The target was a YD repeat-containing protein from Haladaptatus, possibly just one domain of it. Its site centred on a helical stretch with both acidic and hydrophobic side chains, flanked by strands and loops. The binder was an antibody Fv, made of heavy and light variable domains.

Target sequence: MPHRDSDYTPLSPMATEALTHLRTRFGSSESFTYEQAGRVLREHDIESVLVDDLLETLLLRGYLYEVGDNLRITD

Starting design: VH: QVQLQQSGAELVRPGTSVKVSCKASGYKRKFMVFEWIKQRPGQGLEWIGVIFAFLGEINYNEKFRVKATLTADKSSSTAYMQLSSLTSDDSAVYFCARLVFKYWGQGTLVTVSA VL: DIVMTQAAPSVPVTPGESVSISCRSSKSLLDELGLNRLFWFLQRPGQSPQVLIYRASHRSSGVPDRFSGSGSGTAFTLRISRVEAEDVGVYYCMQNMGGVHTFGSGTRLEIK

Structure prediction before any mutation:
């Protein structure tokens, strides 16, 4: 399990919420832009100032990845 | 155009503290997530930790939890790392990085010398 | 912490030929989504590291296709075909399983 006690930090509630919204809107094979991702998060009342940090959190933790200049959700 | 500019080299004495800065510029988005990496002369890379400034989270490599303190100034897009109680083992180049290691600063040489 | 081992501290190569650099992890890097959370970096002399490969086999933007990554679980390989002078430097693997990131000790590529 990659989620061992000593080596794993759970996603914050806000990052988990953001991921859920992206998964609801975008398919597993769908590429989308940072702007599209940001719009989805703002539509769900996530403050604009937090959007980019949340997207980078998801990228750093491997729940999103870049394809060219776009994003995809990790399946 | 995205740049990470780090503060200049430091020559410091054992037992003191030093603060390294990393200023982000040229990016289109307000990312405030900074990673810090240590490299001793002629040696490999060690991950120190990451600060998520807007989220208010800091994750440290336990090895560095006491040695390093990560902070950030959101208004100036600048991250800081303070190293405390310096010893010769702290002599290294320290890098900041962003966007999952896509962008790296130029490194800051810290030399701890008696 | 997950220990990353690069057994070869250096690898000599003749320009134009191919070389492989190995990396092993003390625990599987295959996450619950079936993805290997492994990076490869190159640090050229006097420069900052640059990412070459993420998720074991995906080239970062702008990286030539003569760099390829393979492997799964605990054993990974970076292959460099048609080696050029600009490829000289130290190659590091790194794991990104969501906690502490750890690097291998590095493998220096040397032109013969």
């Amino acid at each position: 399990m990659p989620h061992r006690d000593s080596d794993y930090t759970p996603l914050s509630p806000m990052a988990t919420e953001a991921l859920t919204h992206l998964r609801t809107r975008f398919g597993s094979s769908e590429s989308f832009t940072y702007e599209q991702a940001g719009r989805v998060l703002r539509e769900h009342d996530i403050e604009s100032v937090l959007v980019d940090d949340l997207l980078e959190t998801l990228l750093l933790r491997g729940y999103l990845y870049e394809v060219g200049d776009n994003l995809r959700i990790t399946d | 155009q995205v740049q990470l500019q780090q503060s200049g080299a430091e020559l410091v004495r054992p037992g003191t503290s030093v603060k390294v800065s990393c200023k982000a510029s040229g990016y289109k988005r307000k990312f405030m997530v900074f990673e810090w990496i240590k490299q001793r002369p002629g040696q490999g890379l060690e991950w120190i930790g990451v600060i998520f400034a807007f989220l208010g989270e800091i994750n440290y490599n336990e090895k560095f939890r006491v040695k390093a303190t990560l902070t950030a100034d959101k208004s100036s897009s600048t991250a800081y790392m303070q190293l405390s109680s310096l010893t010769s083992d702290d002599s290294a180049v320290y890098f900041c990085a962003r966007l999952v290691f896509k962008y790296w600063g130029q490194g800051t040489l810290v030399t701890v010398s008696a | 912490d997950i220990v990353m081992t690069q057994a070869a501290p250096s690898v000599p190569v003749t320009p134009g030929e191919s070389v492989s650099i190995s990396c092993r992890s003390s625990k599987s890097l295959l996450d619950e989504l079936g993805l290997n959370r492994l990076f490869w970096f190159l640090q050229r002399p006097g420069q900052s590291p640059q990412v070459l490969i993420y998720r074991a086999s995906h080239r970062s933007s702008g990286v030539p296709d003569r760099f390829s990554g393979s492997g799964s679980g605990t054993a990974f390989t970076l292959r460099i075909s048609r080696v050029e002078a600009e490829d000289v430097g130290v190659y590091y693997c790194m794991q990104n399983m969501g906690g502490v990131h750890t690097f291998g000790s590095g493998t220096r590529l040397e032109i013969k």

All structures and outcomes here came from computation, and none from experiment. Numbering runs sequentially along each chain, without an antibody scheme. Binder residues are labelled heavy or light, and unlabelled residues are the target's.

The first round changed heavy lysine 102 to arginine in CDR-H3 and light leucine 35 to proline in CDR-L1. The lysine had formed a salt bridge with Glu66, and the leucine had packed against Thr74. The predicted result was no net effect on binding, so the starting design remained the running best. Arginine kept the salt bridge and proline still lay against Thr74, so each apparently did its predecessor's job.

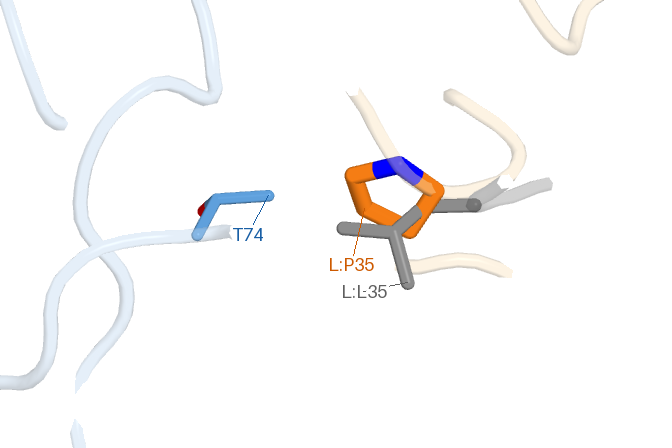
Light leucine 35 to proline beside Thr74, with the old side chain gray, the new one orange and target residues blue. In every panel, a dashed line is a polar contact in that particular model; the text goes by what most predictions agree on, which may be fewer bonds.

Round two changed heavy arginine 29 to glutamine in CDR-H1 and light leucine 33 to glutamate in CDR-L1. The arginine had packed on Tyr34 and Asp52 and formed salt bridges with Glu35 and Asp52, while the leucine had rested on Thr74 and Asp75. The modelled interaction was preserved, and the running best stayed. Glutamine kept only Tyr34, but glutamate paired with Arg23, and light Asp31 and light Arg37 reached Tyr8. Gains and losses may have cancelled.

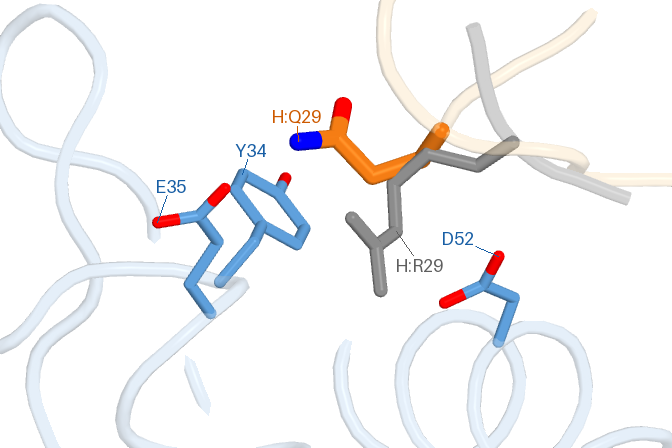
Heavy arginine 29 to glutamine, with the target's Tyr34, Glu35 and Asp52.

Round three changed light methionine 97 to leucine in CDR-L3, where the methionine had only grazed Tyr8. The substitution was predicted to be affinity-neutral and was not kept. Leucine packed on Tyr8 and light Ile2 met Asp7, but these contacts with the target's N-terminal loop seemed to add little.

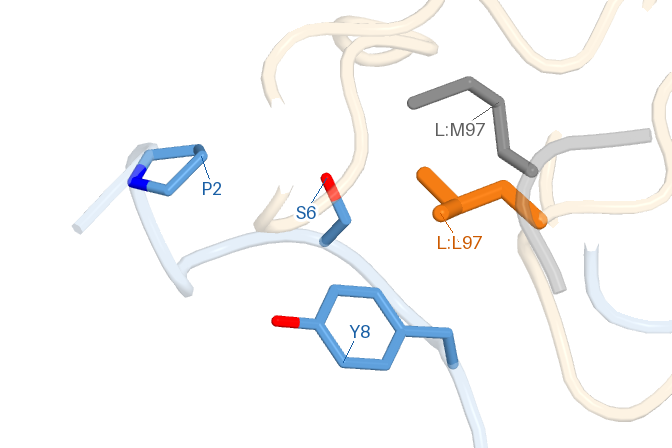
Light methionine 97 to leucine, with Pro2, Ser6 and Tyr8.

Round four changed heavy methionine 32 to glycine in CDR-H1. The methionine had hydrogen-bonded to Asp53 through its backbone. This variant was a stronger predicted binder and became the running best. Glycine hardly reached Asp53 and Glu56, but the backbone of heavy Ala53 now bonded to Asp53. Heavy Arg29 lost its Asp52 salt bridge, and heavy Phe31 its packing on Asp52 and Glu56. The contacts alone do not explain the gain, though glycine's flexibility may have let the loops settle differently.

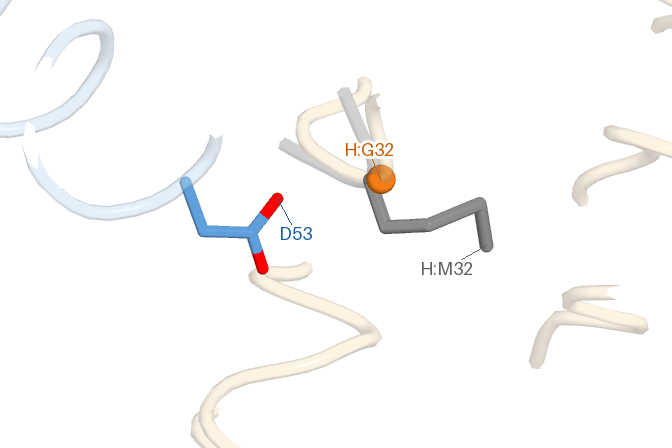
Heavy methionine 32 to glycine, with Asp53.

Round five changed heavy lysine 102 to histidine, replacing the partner of Glu66. This appeared in the model to impair binding and was dropped. Histidine made no lasting target contact, although light Arg37 gained packing on Gly62. Being shorter and mostly uncharged, histidine probably could not supply the ion pair that lysine and arginine both had.

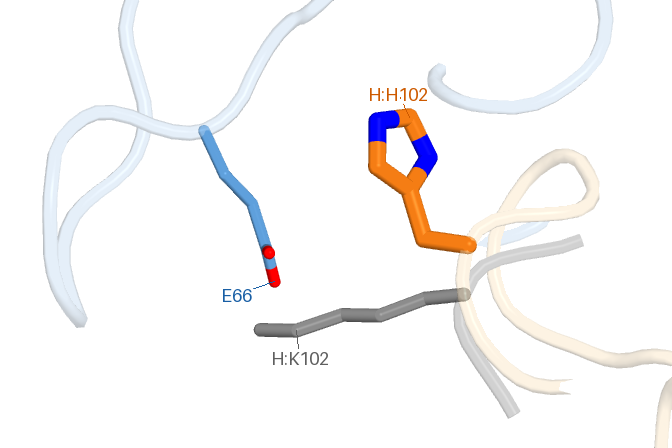
Heavy lysine 102 to histidine, with Glu66.

Round six changed heavy phenylalanine 31 to lysine in CDR-H1 and light leucine 33 to tyrosine. The phenylalanine by now only brushed Asp53 and Glu56, and the leucine packed on Thr74 and Asp75. Predicted binding was enhanced, and both substitutions entered the running best. Lysine formed a salt bridge with Asp52, while tyrosine just reached Tyr63. Heavy Arg29 regained its Asp52 salt bridge but lost its packing, and heavy Lys30 lost a backbone hydrogen bond. Positive charge plausibly suited this acidic patch, but neither substitution was tested alone.

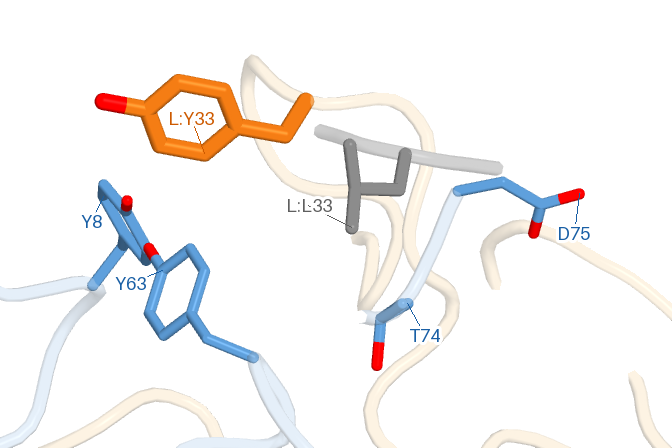
Light leucine 33 to tyrosine, with Tyr8, Tyr63, Thr74 and Asp75.

Round seven changed light leucine 35 to methionine and, in CDR-L3, light glycine 99 to aspartate. The leucine had packed on Thr74, and the glycine had skimmed Asp7 and Thr9. The modelled interaction was strengthened, and this became the running best. Aspartate packed on Tyr8 and Thr9, hydrogen-bonded to the backbone and side chain of Thr9, and formed a salt bridge with Arg61. Methionine only grazed Tyr65, Thr74 and Asp75. Elsewhere, heavy Lys102 added a salt bridge with Asp69 and light His101 packed on Leu60. The aspartate's polar network offered a plausible explanation, although the credit belonged to the pair.

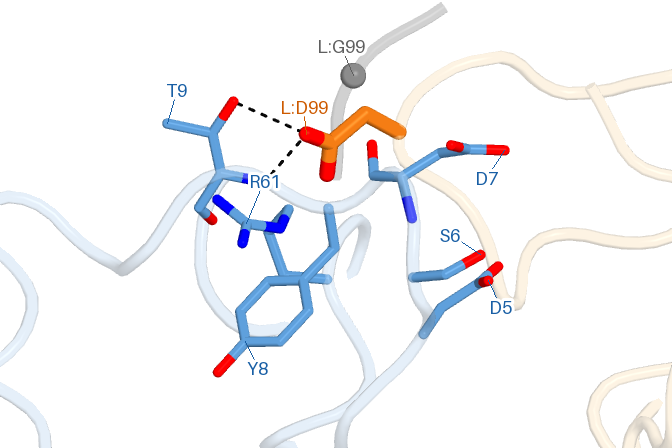
Light glycine 99 to aspartate, with Asp5, Ser6, Asp7, Tyr8, Thr9 and Arg61.

Round eight changed heavy lysine 102 to glutamine and light methionine 97 to leucine. The lysine had bridged Glu66 and Asp69, and the methionine had lightly touched Arg4. The pair was predicted to be strongly affinity-reducing and was discarded. Glutamine offered only a hydrogen bond to Glu66, and leucine packed on Arg4. Heavy Lys31 gained a salt bridge with Glu56, while heavy Arg29 lost its bridge to Glu35. Losing the charge at heavy 102 was the likelier cause, since this leucine had been harmless in an earlier design.

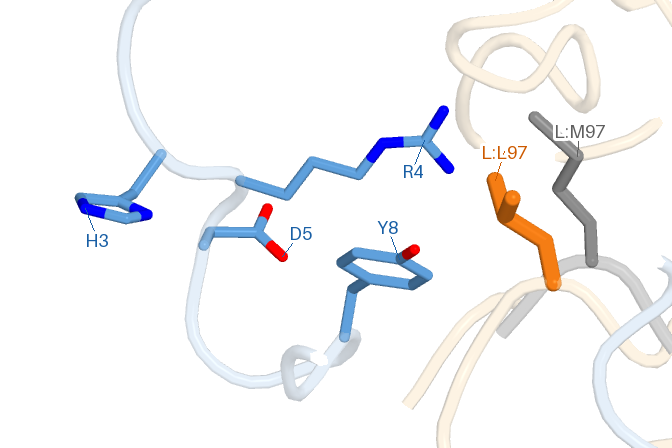
Light methionine 97 to leucine, with His3, Arg4, Asp5 and Tyr8.

Round nine changed heavy leucine 55 to tyrosine in CDR-H2 and light glutamate 32 to lysine in CDR-L1. The leucine had packed on Leu50, Asp53 and Leu54, with a backbone hydrogen bond to Asp53, and the glutamate had lain against Pro2 and His3. The variant was a far weaker predicted binder than the running best and was set aside. It could not be placed reliably on the target, so no new contacts could be read. Crowding by tyrosine, the charge reversal, or both might have been responsible.

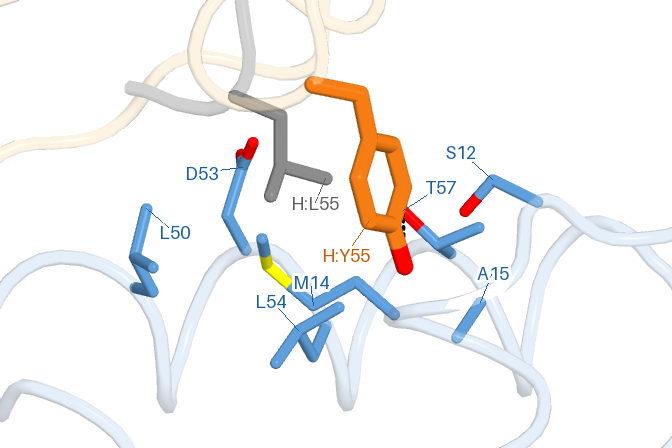
Heavy leucine 55 to tyrosine, with Ser12, Met14, Ala15, Leu50, Asp53, Leu54 and Thr57.

Round ten changed light glycine 98 to serine, at a CDR-L3 position with no consistent target contact. This appeared to leave modelled binding unaffected and was not kept. Serine only brushed Asp7 and Tyr8, suggesting room for a small side chain but little use for it.

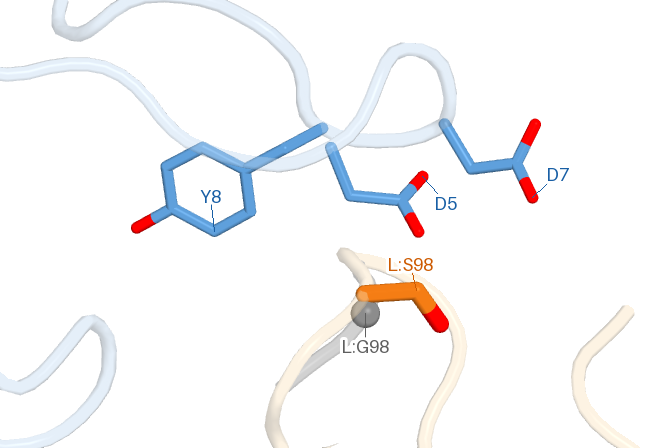
Light glycine 98 to serine, with Asp5, Asp7 and Tyr8.

Round eleven changed light aspartate 31 to isoleucine in CDR-L1 and light tyrosine 54 to arginine in the framework. The aspartate had grazed Thr74, and the tyrosine had hydrogen-bonded to the backbone of Glu66. Predicted binding was impaired, and the running best stood. Isoleucine scarcely reached Tyr8, and arginine found no stable partner. Light Arg37 moved against the like-charged Arg61, and light Met35 onto Gly62. Light Tyr33 lost a hydrogen bond to Arg23, light Asp99 its packing on Tyr8, and heavy Val50 its packing on Leu60. The missing bonds and the repulsion may all have contributed.

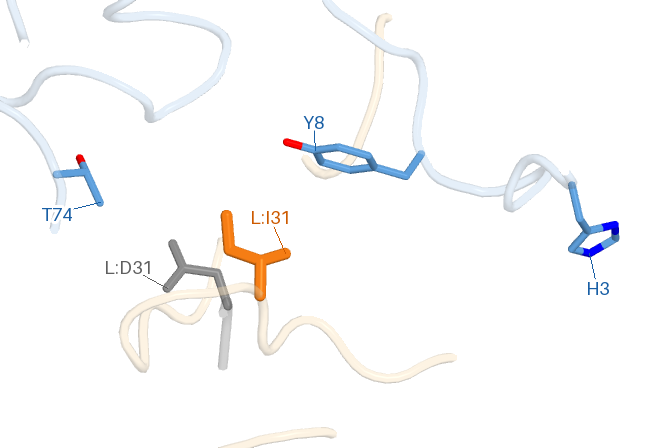
Light aspartate 31 to isoleucine, with His3, Tyr8 and Thr74.

Round twelve changed heavy valine 33 to alanine in CDR-H1 and heavy lysine 102 to glutamine. The valine had packed on Asp53 and Glu56, and the lysine had paired with Glu66 and Asp69. The modelled interaction was greatly weakened, and neither substitution was kept. No trustworthy bound arrangement emerged, perhaps because packing and charge were removed together.

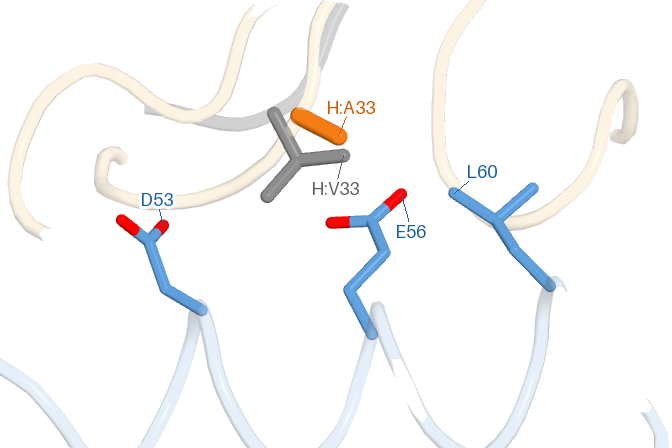
Heavy valine 33 to alanine, with Asp53, Glu56 and Leu60.

Round thirteen changed only heavy valine 33 to alanine, again at the contact with Asp53 and Glu56. It was predicted to be strongly affinity-reducing and was dropped. Alanine made a backbone hydrogen bond to Glu56 but lacked valine's packing. Heavy Arg29 and heavy Lys31 lost their salt bridges, despite some new packing by them and by heavy Phe52. Valine's branched side chain probably held CDR-H1 in position against the helix, and its loss was enough to account for a large drop.

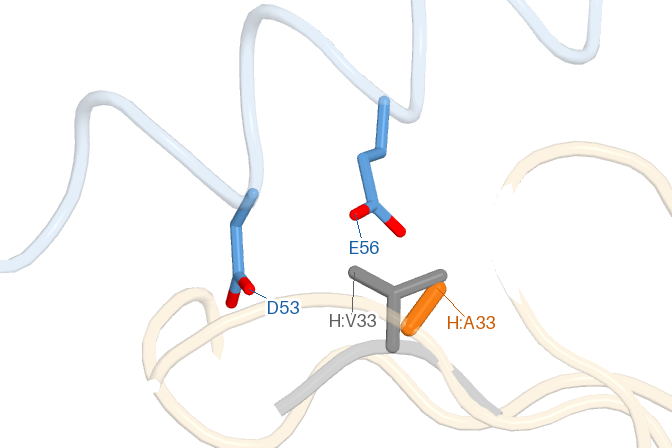
Heavy valine 33 to alanine, with Asp53 and Glu56.

Round fourteen changed light methionine 97 to leucine on its own, where methionine grazed Arg4. Predicted binding was about the same as for the running best, which stayed. Leucine held no steady contact, and light Arg37 gained a hydrogen bond to the backbone of Leu60. Because the design was otherwise the one used in round eight, this pointed to heavy Gln102 as the main problem there.

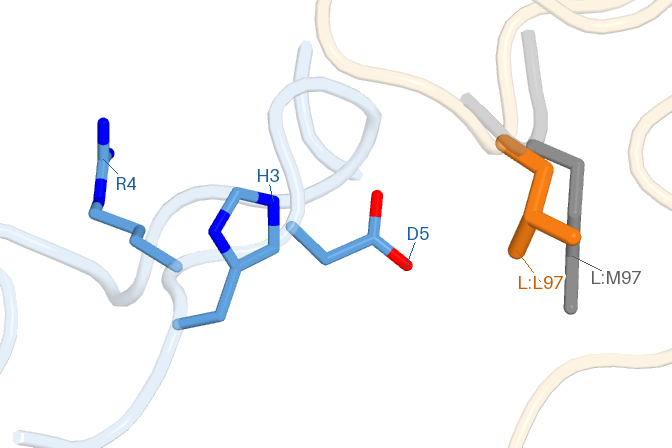
Light methionine 97 to leucine, with His3, Arg4 and Asp5.

Round fifteen changed light arginine 37 to histidine in CDR-L1 and light serine 57 to threonine in CDR-L2. The arginine had hydrogen-bonded to the backbone of Arg61 and packed on Gly62, while the serine had no regular partner. The pair appeared to impair modelled binding severely and was discarded. Histidine kept only the packing, and threonine made no steady contact. Heavy Arg29 lost its bridge to Glu35, heavy Lys102 its bridge to Asp69, and light Glu32 its packing on Pro2. Arginine's long reach may have anchored the wider interface, though it was not tested separately.

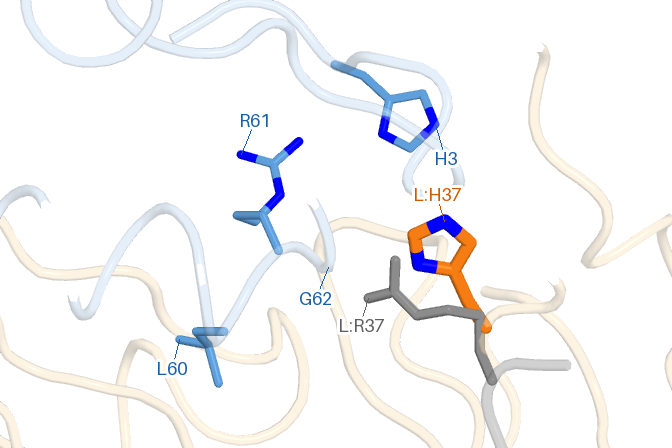
Light arginine 37 to histidine, with His3, Leu60, Arg61 and Gly62.

Round sixteen changed heavy leucine 55 to serine and heavy lysine 102 to glutamine. The leucine had sat against Leu50, Asp53 and Leu54, and the lysine had bridged Glu66 and Asp69. Predicted binding fell sharply, leaving the running best in place. The model found no dependable docking position. Small, polar serine would cover the target's leucines poorly, but the already suspect glutamine obscured its share of the loss.

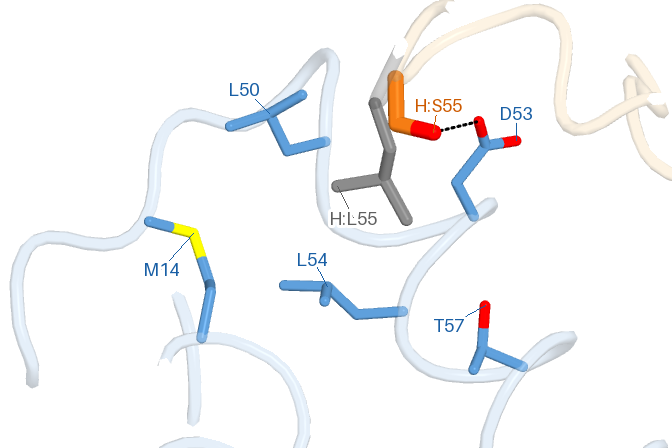
Heavy leucine 55 to serine, with Met14, Leu50, Asp53, Leu54 and Thr57.

Round seventeen changed heavy phenylalanine 54 to serine in CDR-H2 and light glycine 98 to serine. The phenylalanine had packed on Val49 and Asp53, with a backbone hydrogen bond to Asp53, and the glycine had no lasting contact. The modelled interaction was much weakened, and the pair was not kept. Heavy Ser54 retained the Asp53 contacts but not Val49, and light Ser98 grazed Asp7. Heavy Lys74 gained bonds to Asp53 and the backbone of Val49, while heavy Lys102 lost Asp69. Since light Ser98 alone had been neutral, losing the aromatic ring was the probable cause.

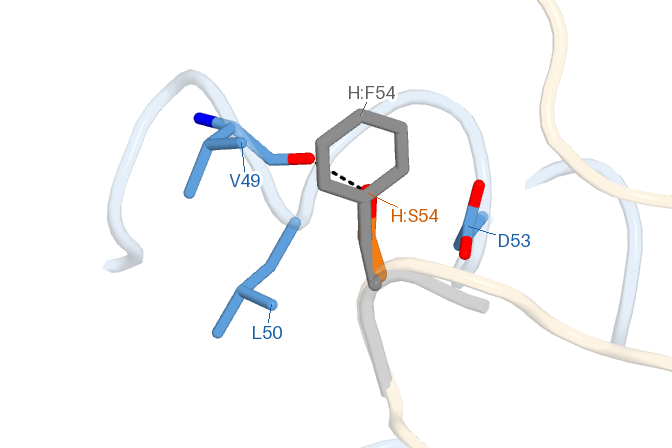
Heavy phenylalanine 54 to serine, with Val49, Leu50 and Asp53.

The best design overall came from round seven. It carried heavy Lys31 and Gly32 and light Tyr33, Met35 and Asp99. It was predicted to bind far better than the start, with moderate confidence in the modelled interface.

Final design: VH: QVQLQQSGAELVRPGTSVKVSCKASGYKRKKGVFEWIKQRPGQGLEWIGVIFAFLGEINYNEKFRVKATLTADKSSSTAYMQLSSLTSDDSAVYFCARLVFKYWGQGTLVTVSA VL: DIVMTQAAPSVPVTPGESVSISCRSSKSLLDEYGMNRLFWFLQRPGQSPQVLIYRASHRSSGVPDRFSGSGSGTAFTLRISRVEAEDVGVYYCMQNMGDVHTFGSGTRLEIK

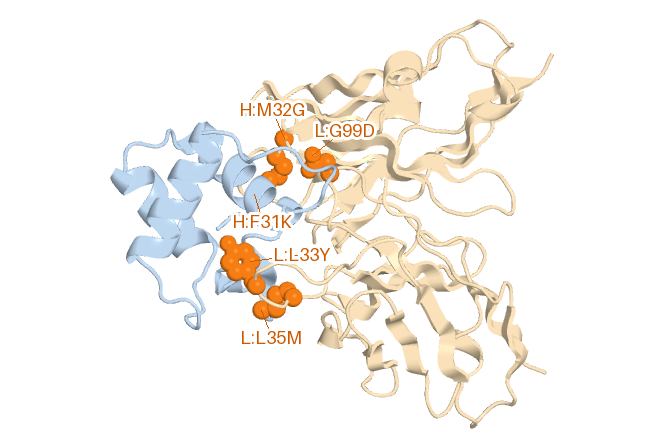
The final complex, with the target pale blue, the binder pale orange and side chains that differ from the start as orange spheres.

The predictions favored a binder that packed against the target's central helix and matched the charges around it. Packing called for a branched side chain at heavy 33 against Asp53 and Glu56 and, on less direct evidence, phenylalanine at heavy 54 over Val49 and leucine at heavy 55 beside Leu50 and Leu54. Heavy Phe52 and heavy Val100 covered Leu60 but were never varied. Glycine was preferred to methionine at heavy 32.

Acidic residues were best met by long, positive side chains: lysine at heavy 102 for Glu66 and Asp69, with arginine apparently tolerated, and lysine at heavy 31 for Asp52. On the light chain, the favored design had Asp99 facing Thr9 and Arg61, with Arg37 and Tyr54 bonding to the target's backbone, although all were tested only in pairs. Light 97 and 98 accepted modest changes without predicted benefit. The models argued against removing the charge at heavy 102, shrinking heavy 33 or 54 and, more tentatively, giving up those light-chain hydrogen bonds.